Client: The target is ferredoxin from a Planctomycetota bacterium: MNAHAGADAVAGWRVIASLAENPPMTISTAWIDEGCIGCGACATVCPQVFVLPMSDAEIAGSARADGLTGTNREQRSALHAHIVAECGDEIEEAAAGCPVDVIRLVA

The starting nanobody, numbered sequentially like the target, is: QVQLVESGGGLVRTGGSLRLSCAASGSTSSIAITKWYRQAPGLQREWIATIVGDEIIGYASSVEGRFTGSRENEETVYLYLNNLEPEDTAVYYCEVVLRGRGTRYWGQGTQVTVSS

Predicted starting complex, target first:
């Protein structure tokens, strides 16, 4: 299940013409860049991964291999495989739905 | 091939109201997230509102109390603009995220012009 992938370039958002052949991205990690406005959309979409313990979004320690809650910006800890398996679509939706585009995903 | 169609803009006087709509066609997936933005000439794009599923998560303080969003169905979302002021003049955009793909779609925008 775990892909041993090298670092991928950050994928840009694009319109995909072929809908029948678009498998979900296999996420290895996620983090949150500076600029969150505290809207809460990500936690509404994917509460297993995103929480707002004070006012800004963070990645829940329960979802991270290192067990720390925070932006994961410096640590870049991997997400647990079971989280990615259960919630991958929702993680992608949360990132796409961020009004300020600060949620980063790497395969 | 998903196409996003925005409509409902126009010219109104101060104090007037408009209903903008945002419809995703050509998709078998429902809208997971709708975001509304606006951009006035010479200014940066401004976030206005976010809707997740049937739930409105929040509004920018500049429009709170005057604008409300609602979901018509799984493919169409409305934004109601009430008590419009000249500073609300802008091109209004919706951006949708369809369920299951995380792919974002933007419309071409709909012009709202508020005259005194």
């Amino acid at each position: 299940m775990n892909a041993h992938a090298g670092a991928d370039a950050v994928a840009g958002w694009r319109v995909i013409a072929s809908l029948a052949e678009n498998p979900p991205m296999t996420i290895s990690t996620a983090w949150i860049d500076e600029g969150c406005i505290g809207c809460g959309a990500c936690a509404t979409v994917c509460p297993q991964v995103f929480v707002l313990p004070m006012s800004d979004a963070e990645i829940a320690g329960s979802a991270r291999a290192d067990g720390l809650t925070g932006t994961n910006r410096e640590q870049r800890s991997a997400l647990h495989a079971h989280i990615v398996a259960e919630c991958g679509d929702e993680i992608e939706e949360a990132a796409a739905g961020c009004p300020v585009d600060v949620i980063r995903l790497v395969a | 091939q998903v196409q996003l169609v925005e409509s409902g803009g126009g010219l109104v006087r101060t104090g007037g109201s408009l209903r903008l709509s945002c419809a995703a066609s050509g998709s078998t997936s429902s809208i997971a997230i709708t975001k509304w933005y606006r951009q006035a000439p010479g200014l940066q794009r401004e976030w206005i509102a976010t809707i997740v599923g049937d739930e409105i998560i929040g509004y920018a303080s500049s429009v709170e109390g005057r604008f409300t969003g609602s979901r018509e169905n799984e493919e169409t979302v409305y934004l109601y603009l009430n008590n419009l002021e000249p500073e609300d003049t802008a091109v209004y955009y919706c951006e949708v995220v369809l369920r299951g793909r995380g792919t974002r779609y933007w419309g071409q925008g709909t012009q709202v012009t508020v005259s005194s």

Consultant: All structures and binding effects here are computational predictions, not experimental measurements.

Client: Up, down or flat: predicted binding after G26D, T50V, R99M and G102E in the binder?

Consultant: Far down, with no reliable docking. Gly26 has no stable contact, while Thr50, Arg99 and Gly102 only graze the target. Glu102 might be repelled by the target's Glu92 and Glu93, but no single substitution can be blamed.

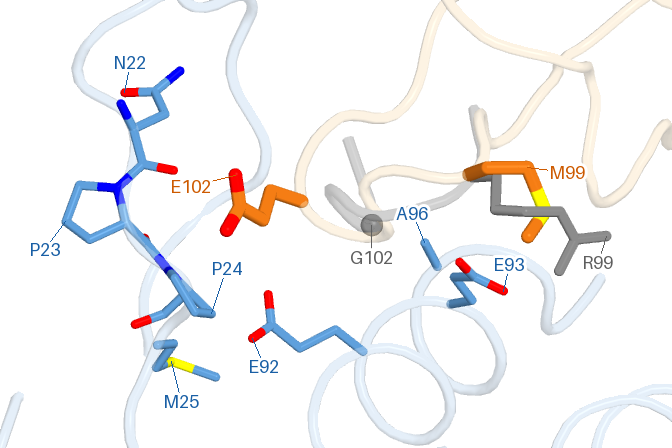
Binder G102E and R99M overlaid on the earlier pose near target Glu92, Glu93 and Ala96, with old side chains gray, new ones orange and target residues blue. These views use one predicted model apiece and draw its polar contacts as dashes; the text follows the consensus of the predictions, so the two can differ.

Client: Does pairing I33V with I56L reduce predicted binding?

Consultant: No, it increases it, and this becomes the reference. In CDR1, the shorter Val33 keeps the target's Gly97 but loses Val45. Position 56 makes no lasting contact either way. The binder shifts, bringing its Ala32 and Arg99 against the target's Glu93, which may explain the gain.

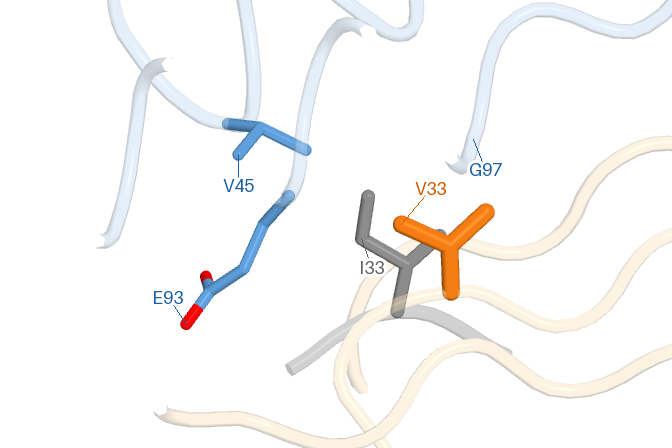
Binder I33V with target Val45, Glu93 and Gly97.

Client: What would you anticipate from V33F, E95F, V97T and G100R?

Consultant: A steep predicted decline, with no credible pose. In the reference, Val33 rests on the target's Gly97, Val97 lies against Glu93 and Ala96, and Gly100's backbone hydrogen-bonds to Glu93. Glu95 hardly participates. Crowding is plausible, but the culprit is unclear.

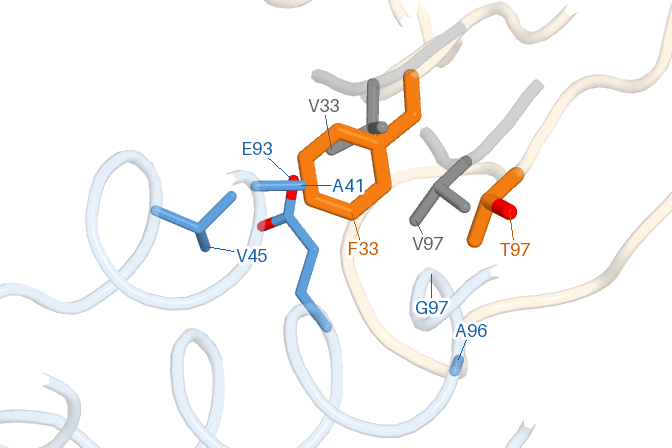
Binder V33F and V97T with target Val45, Glu93, Ala96 and Gly97.

Client: Comment on whether K35L favors or disfavors binding.

Consultant: It disfavors predicted binding. Lys35 hydrogen-bonds to the target backbone at Ala96 and Cys98 and touches Gly97 and Pro99. Leucine cannot make those bonds and retains only Pro99. The binder moves, also losing the bond from its framework Tyr37 to Pro99's backbone.

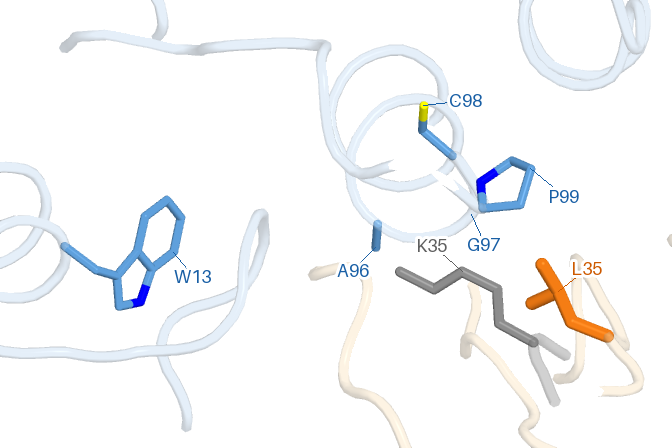
Binder K35L with target Ala96, Gly97, Cys98 and Pro99.

Client: What does G58D do to affinity?

Consultant: It sharply reduces predicted affinity, leaving no convincing pose. Gly58, in CDR2, just brushes the target's Cys39. Aspartate probably puts a charge where it is costly to bury.

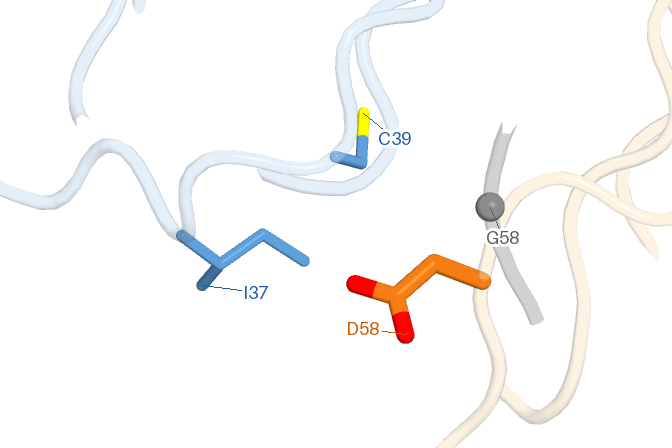
Binder G58D with target Ile37 and Cys39.

Client: Up, down or flat after G58V?

Consultant: Up in the predictions, making this the reference. Valine packs against the target's Cys39, suggesting that a small nonpolar side chain suits the site. The binder's Glu55 and Leu56 now reach Thr44, and Leu56 also meets Gly40, although Ile57 and Ala32 give up contacts.

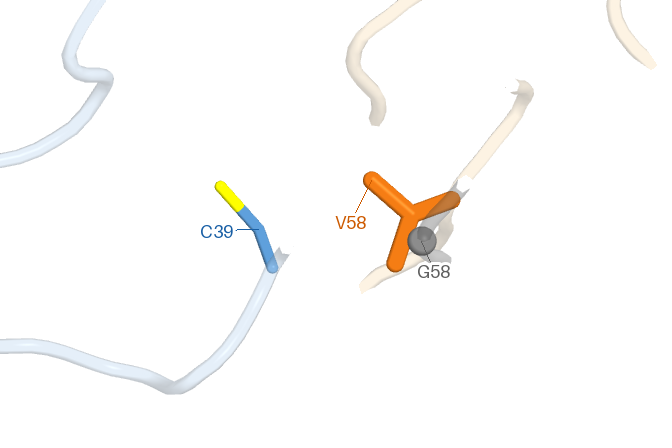
Binder G58V with target Cys39.

Client: Does combining A32T, V52Q, E95M and G102K reduce binding?

Consultant: Yes, greatly in the model, which finds no dependable pose. Only Val52 has firm contacts beforehand, with the target's Ala41 and Thr44. A longer, polar glutamine may fit poorly there, though it is not tested alone.

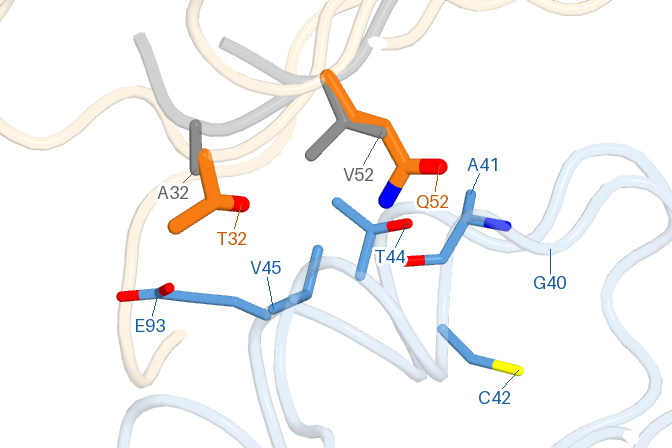
Binder V52Q and A32T overlaid on the earlier pose near target Ala41, Thr44, Val45 and Glu93.

Client: What would you anticipate from K35L on this reference?

Consultant: A large predicted decline. Both hydrogen bonds to the target backbone disappear again, and leucine touches only Pro99. As the binder shifts, its Glu55 leaves the target's Thr44 and its Leu56 leaves Gly40.

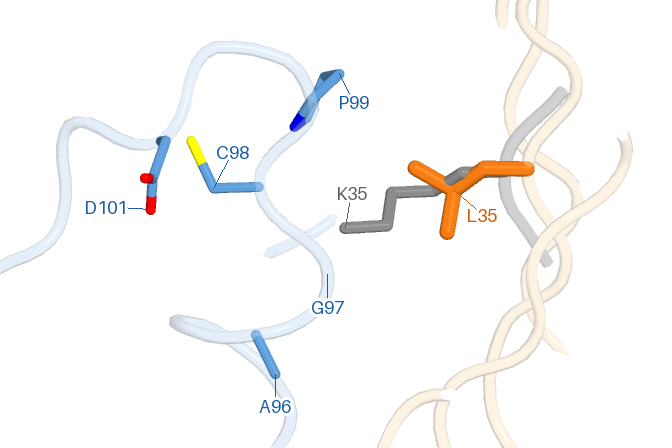
Binder K35L with target Ala96 through Pro99 and Asp101.

Client: Do S29R, A32L, V33I and K35L together favor or disfavor binding?

Consultant: They strongly favor predicted binding, and all are carried into the new reference. Leu32 reaches the target's Val45 and Glu93, Ile33 regains Val45, and Leu35 covers both Gly97 and Pro99. Position 29 stays out of contact. In the shifted pose, the binder's Arg104 bonds to Cys98's backbone, formerly a partner of Lys35. I infer that broader nonpolar packing and this replacement bond compensate for the lysine, but the credit is shared.

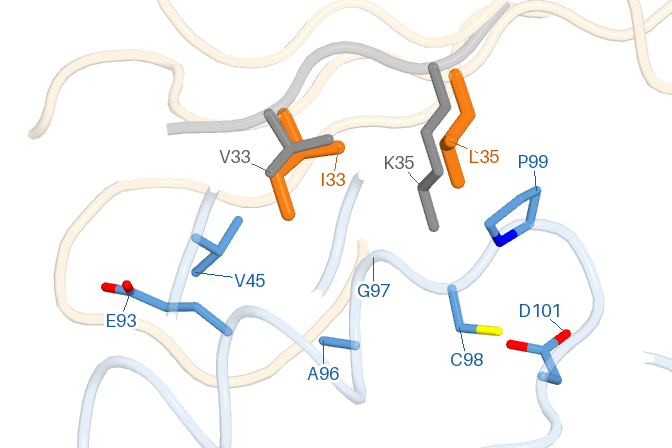
Binder K35L and V33I with target Val45, Glu93, Gly97 and Pro99.

Client: What do R29Y, L35K, V58G and T103E do to affinity?

Consultant: They reduce predicted affinity substantially. Lys35 recovers its backbone bonds, but Gly58 barely reaches the target's Cys39, and the binder's Glu55 and Leu56 lose contacts. Tyr29 touches nothing steadily, and position 103 remains marginal. Weaker CDR2 packing probably contributes.

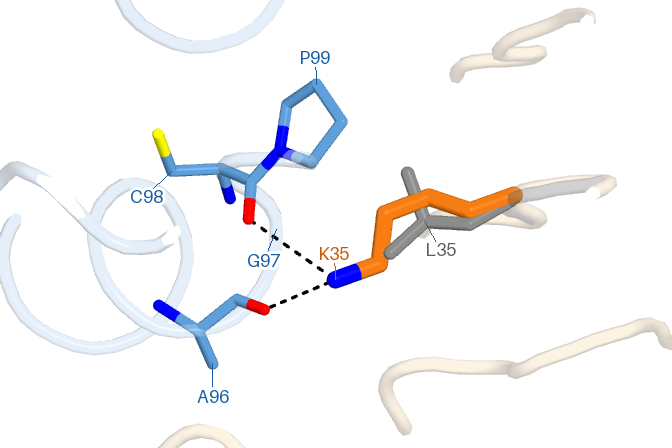
Binder L35K with target Ala96 through Pro99, the earlier binder overlaid on the new pose.

Client: Up, down or flat after R104T?

Consultant: Down, by prediction. Arg104, in CDR3, forms a salt bridge with the target's Asp101 and hydrogen-bonds to the backbone of Ala96 and Cys98. Short, neutral threonine merely rests on Ala96, so reach and charge both seem useful.

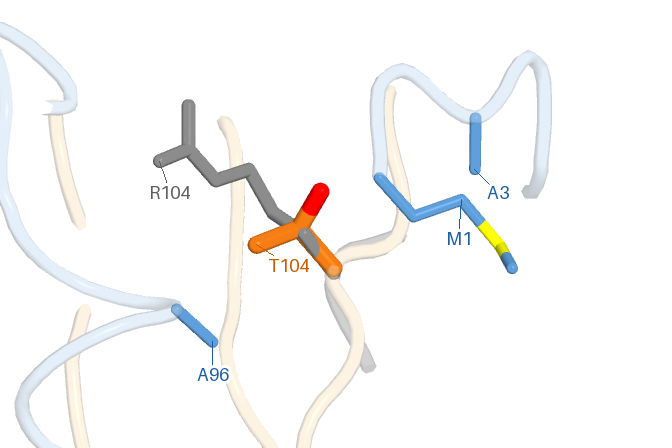
Binder R104T with target Met1, Ala3 and Ala96, the earlier binder overlaid on the new pose.

Client: Do R29S and L35K reduce binding?

Consultant: Yes, predicted binding falls. Lys35 bonds to the target's Ala96 and Cys98 again, while the binder's Arg104 loses its Cys98 bond, so the two may compete. Position 29 has no stable contact either way, though its influence cannot be excluded.

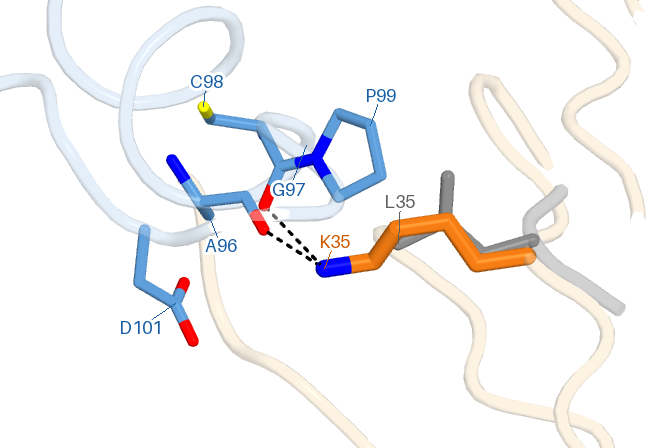
Binder L35K with target Ala96 through Pro99 and Asp101.

Client: What would you anticipate from R29S, I33V, V58G and L98V?

Consultant: A marked predicted decline. Val33 scarcely reaches the target's Val45, Gly58 leaves Cys39, and the binder's Leu35 slips off Gly97. Positions 29 and 98 make little or no contact throughout. Several side chains shrink at once, and new contacts elsewhere apparently cannot compensate.

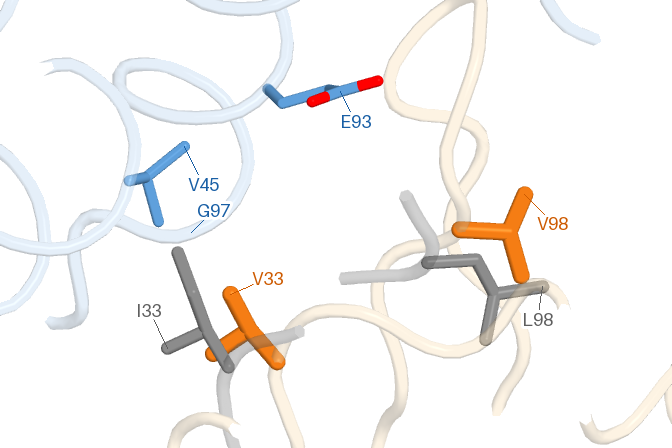
Binder I33V and L98V with target Val45, Glu93 and Gly97.

Client: Do L32Y, I33V, E55V and R104N favor or disfavor binding?

Consultant: They heavily disfavor it in the model. Tyr32 and Val55 keep their predecessors' partners, but Val33 only skims the target's Val45 and Gly97. Asn104 retains the Ala96 bond while losing Cys98 and the Asp101 salt bridge. Either loss could matter.

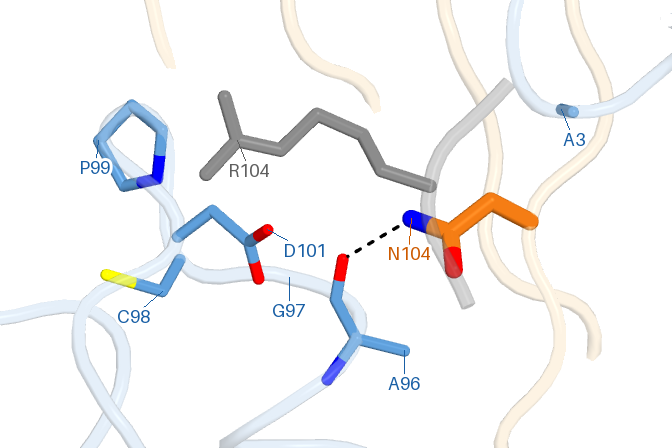
Binder R104N with target Ala96, Cys98 and Asp101.

Client: What does V58G alone do to affinity?

Consultant: It reduces predicted affinity. Glycine barely meets the target's Cys39, the binder's Glu55 loses Thr44, and its Leu56 loses Gly40 and Ala41. Valine thus appears to support its CDR2 neighbors as well as making its own contact.

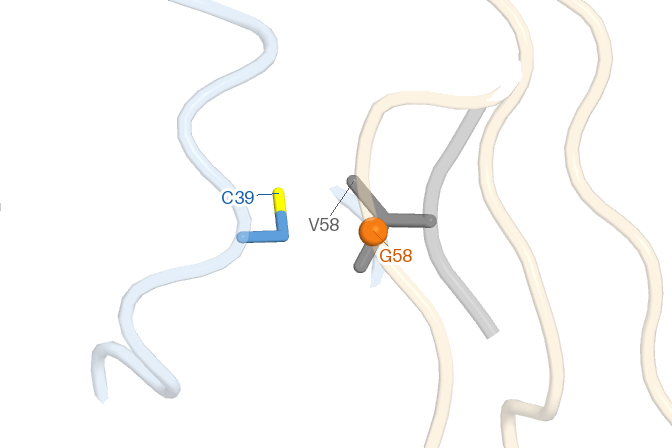
Binder V58G with target Cys39.

Client: Up, down or flat after G102T?

Consultant: Down in the predictions. Gly102 grazes the target's Glu92, Glu93 and Ala96. Threonine packs against Glu92, but the binder moves, taking its Leu56 off Ala41 and its Val97 off Glu93. Glycine's small size or flexibility may help this loop settle.

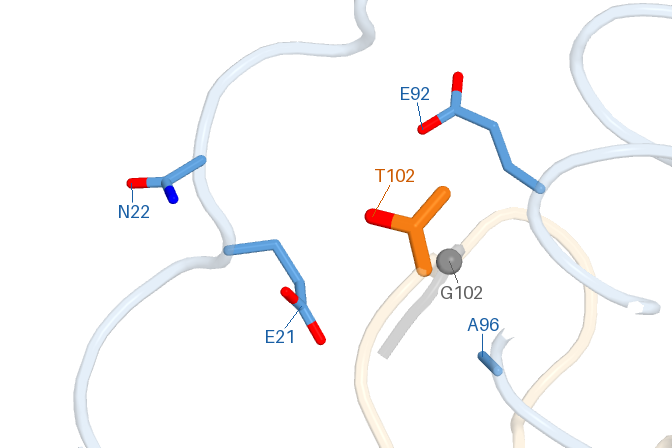
Binder G102T with target Glu92 and Ala96, the earlier binder overlaid on the new pose.

Client: Which design is best overall?

Consultant: The one carrying S29R, A32L, K35L, I56L and G58V, with Ile33 restored. It is predicted to bind far better than the start, with a confidently modelled interface: QVQLVESGGGLVRTGGSLRLSCAASGSTRSILITLWYRQAPGLQREWIATIVGDELIVYASSVEGRFTGSRENEETVYLYLNNLEPEDTAVYYCEVVLRGRGTRYWGQGTQVTVSS

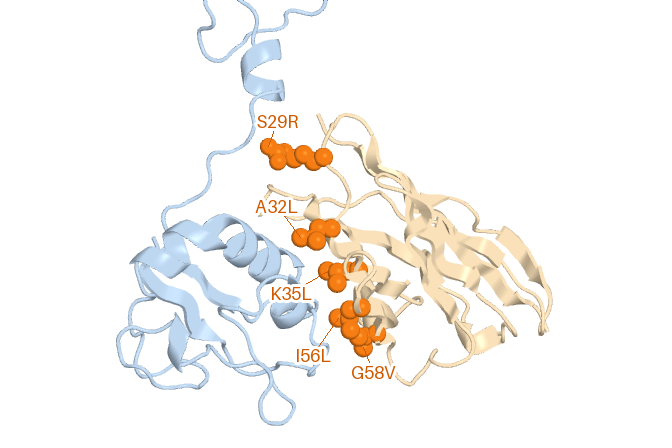
The final complex, target pale blue and binder pale orange, with side chains that differ from the start as orange spheres.

Client: What does this target want from a binder?

Consultant: The predictions favor nonpolar packing anchored by a few polar bonds. Binder Leu32, Ile33 and Leu35 cover the target's Val45, Glu93, Gly97 and Pro99, while Val52, Leu56 and Val58 cover Cys39, Gly40, Ala41 and Thr44. Arg104 supplies a long, positive side chain for Asp101 and the nearby backbone. Tyr37's and Gly100's hydrogen bonds and the packing of Trp47 and Val97 persist from the start, though none is tested alone.

The predictions argue against aspartate or glycine at 58, shortening Arg104 and replacing Gly102. Position 35 depends on context: leucine fares worse than lysine when introduced alone, and is favored only in the design that also has Arg29, Leu32 and Ile33.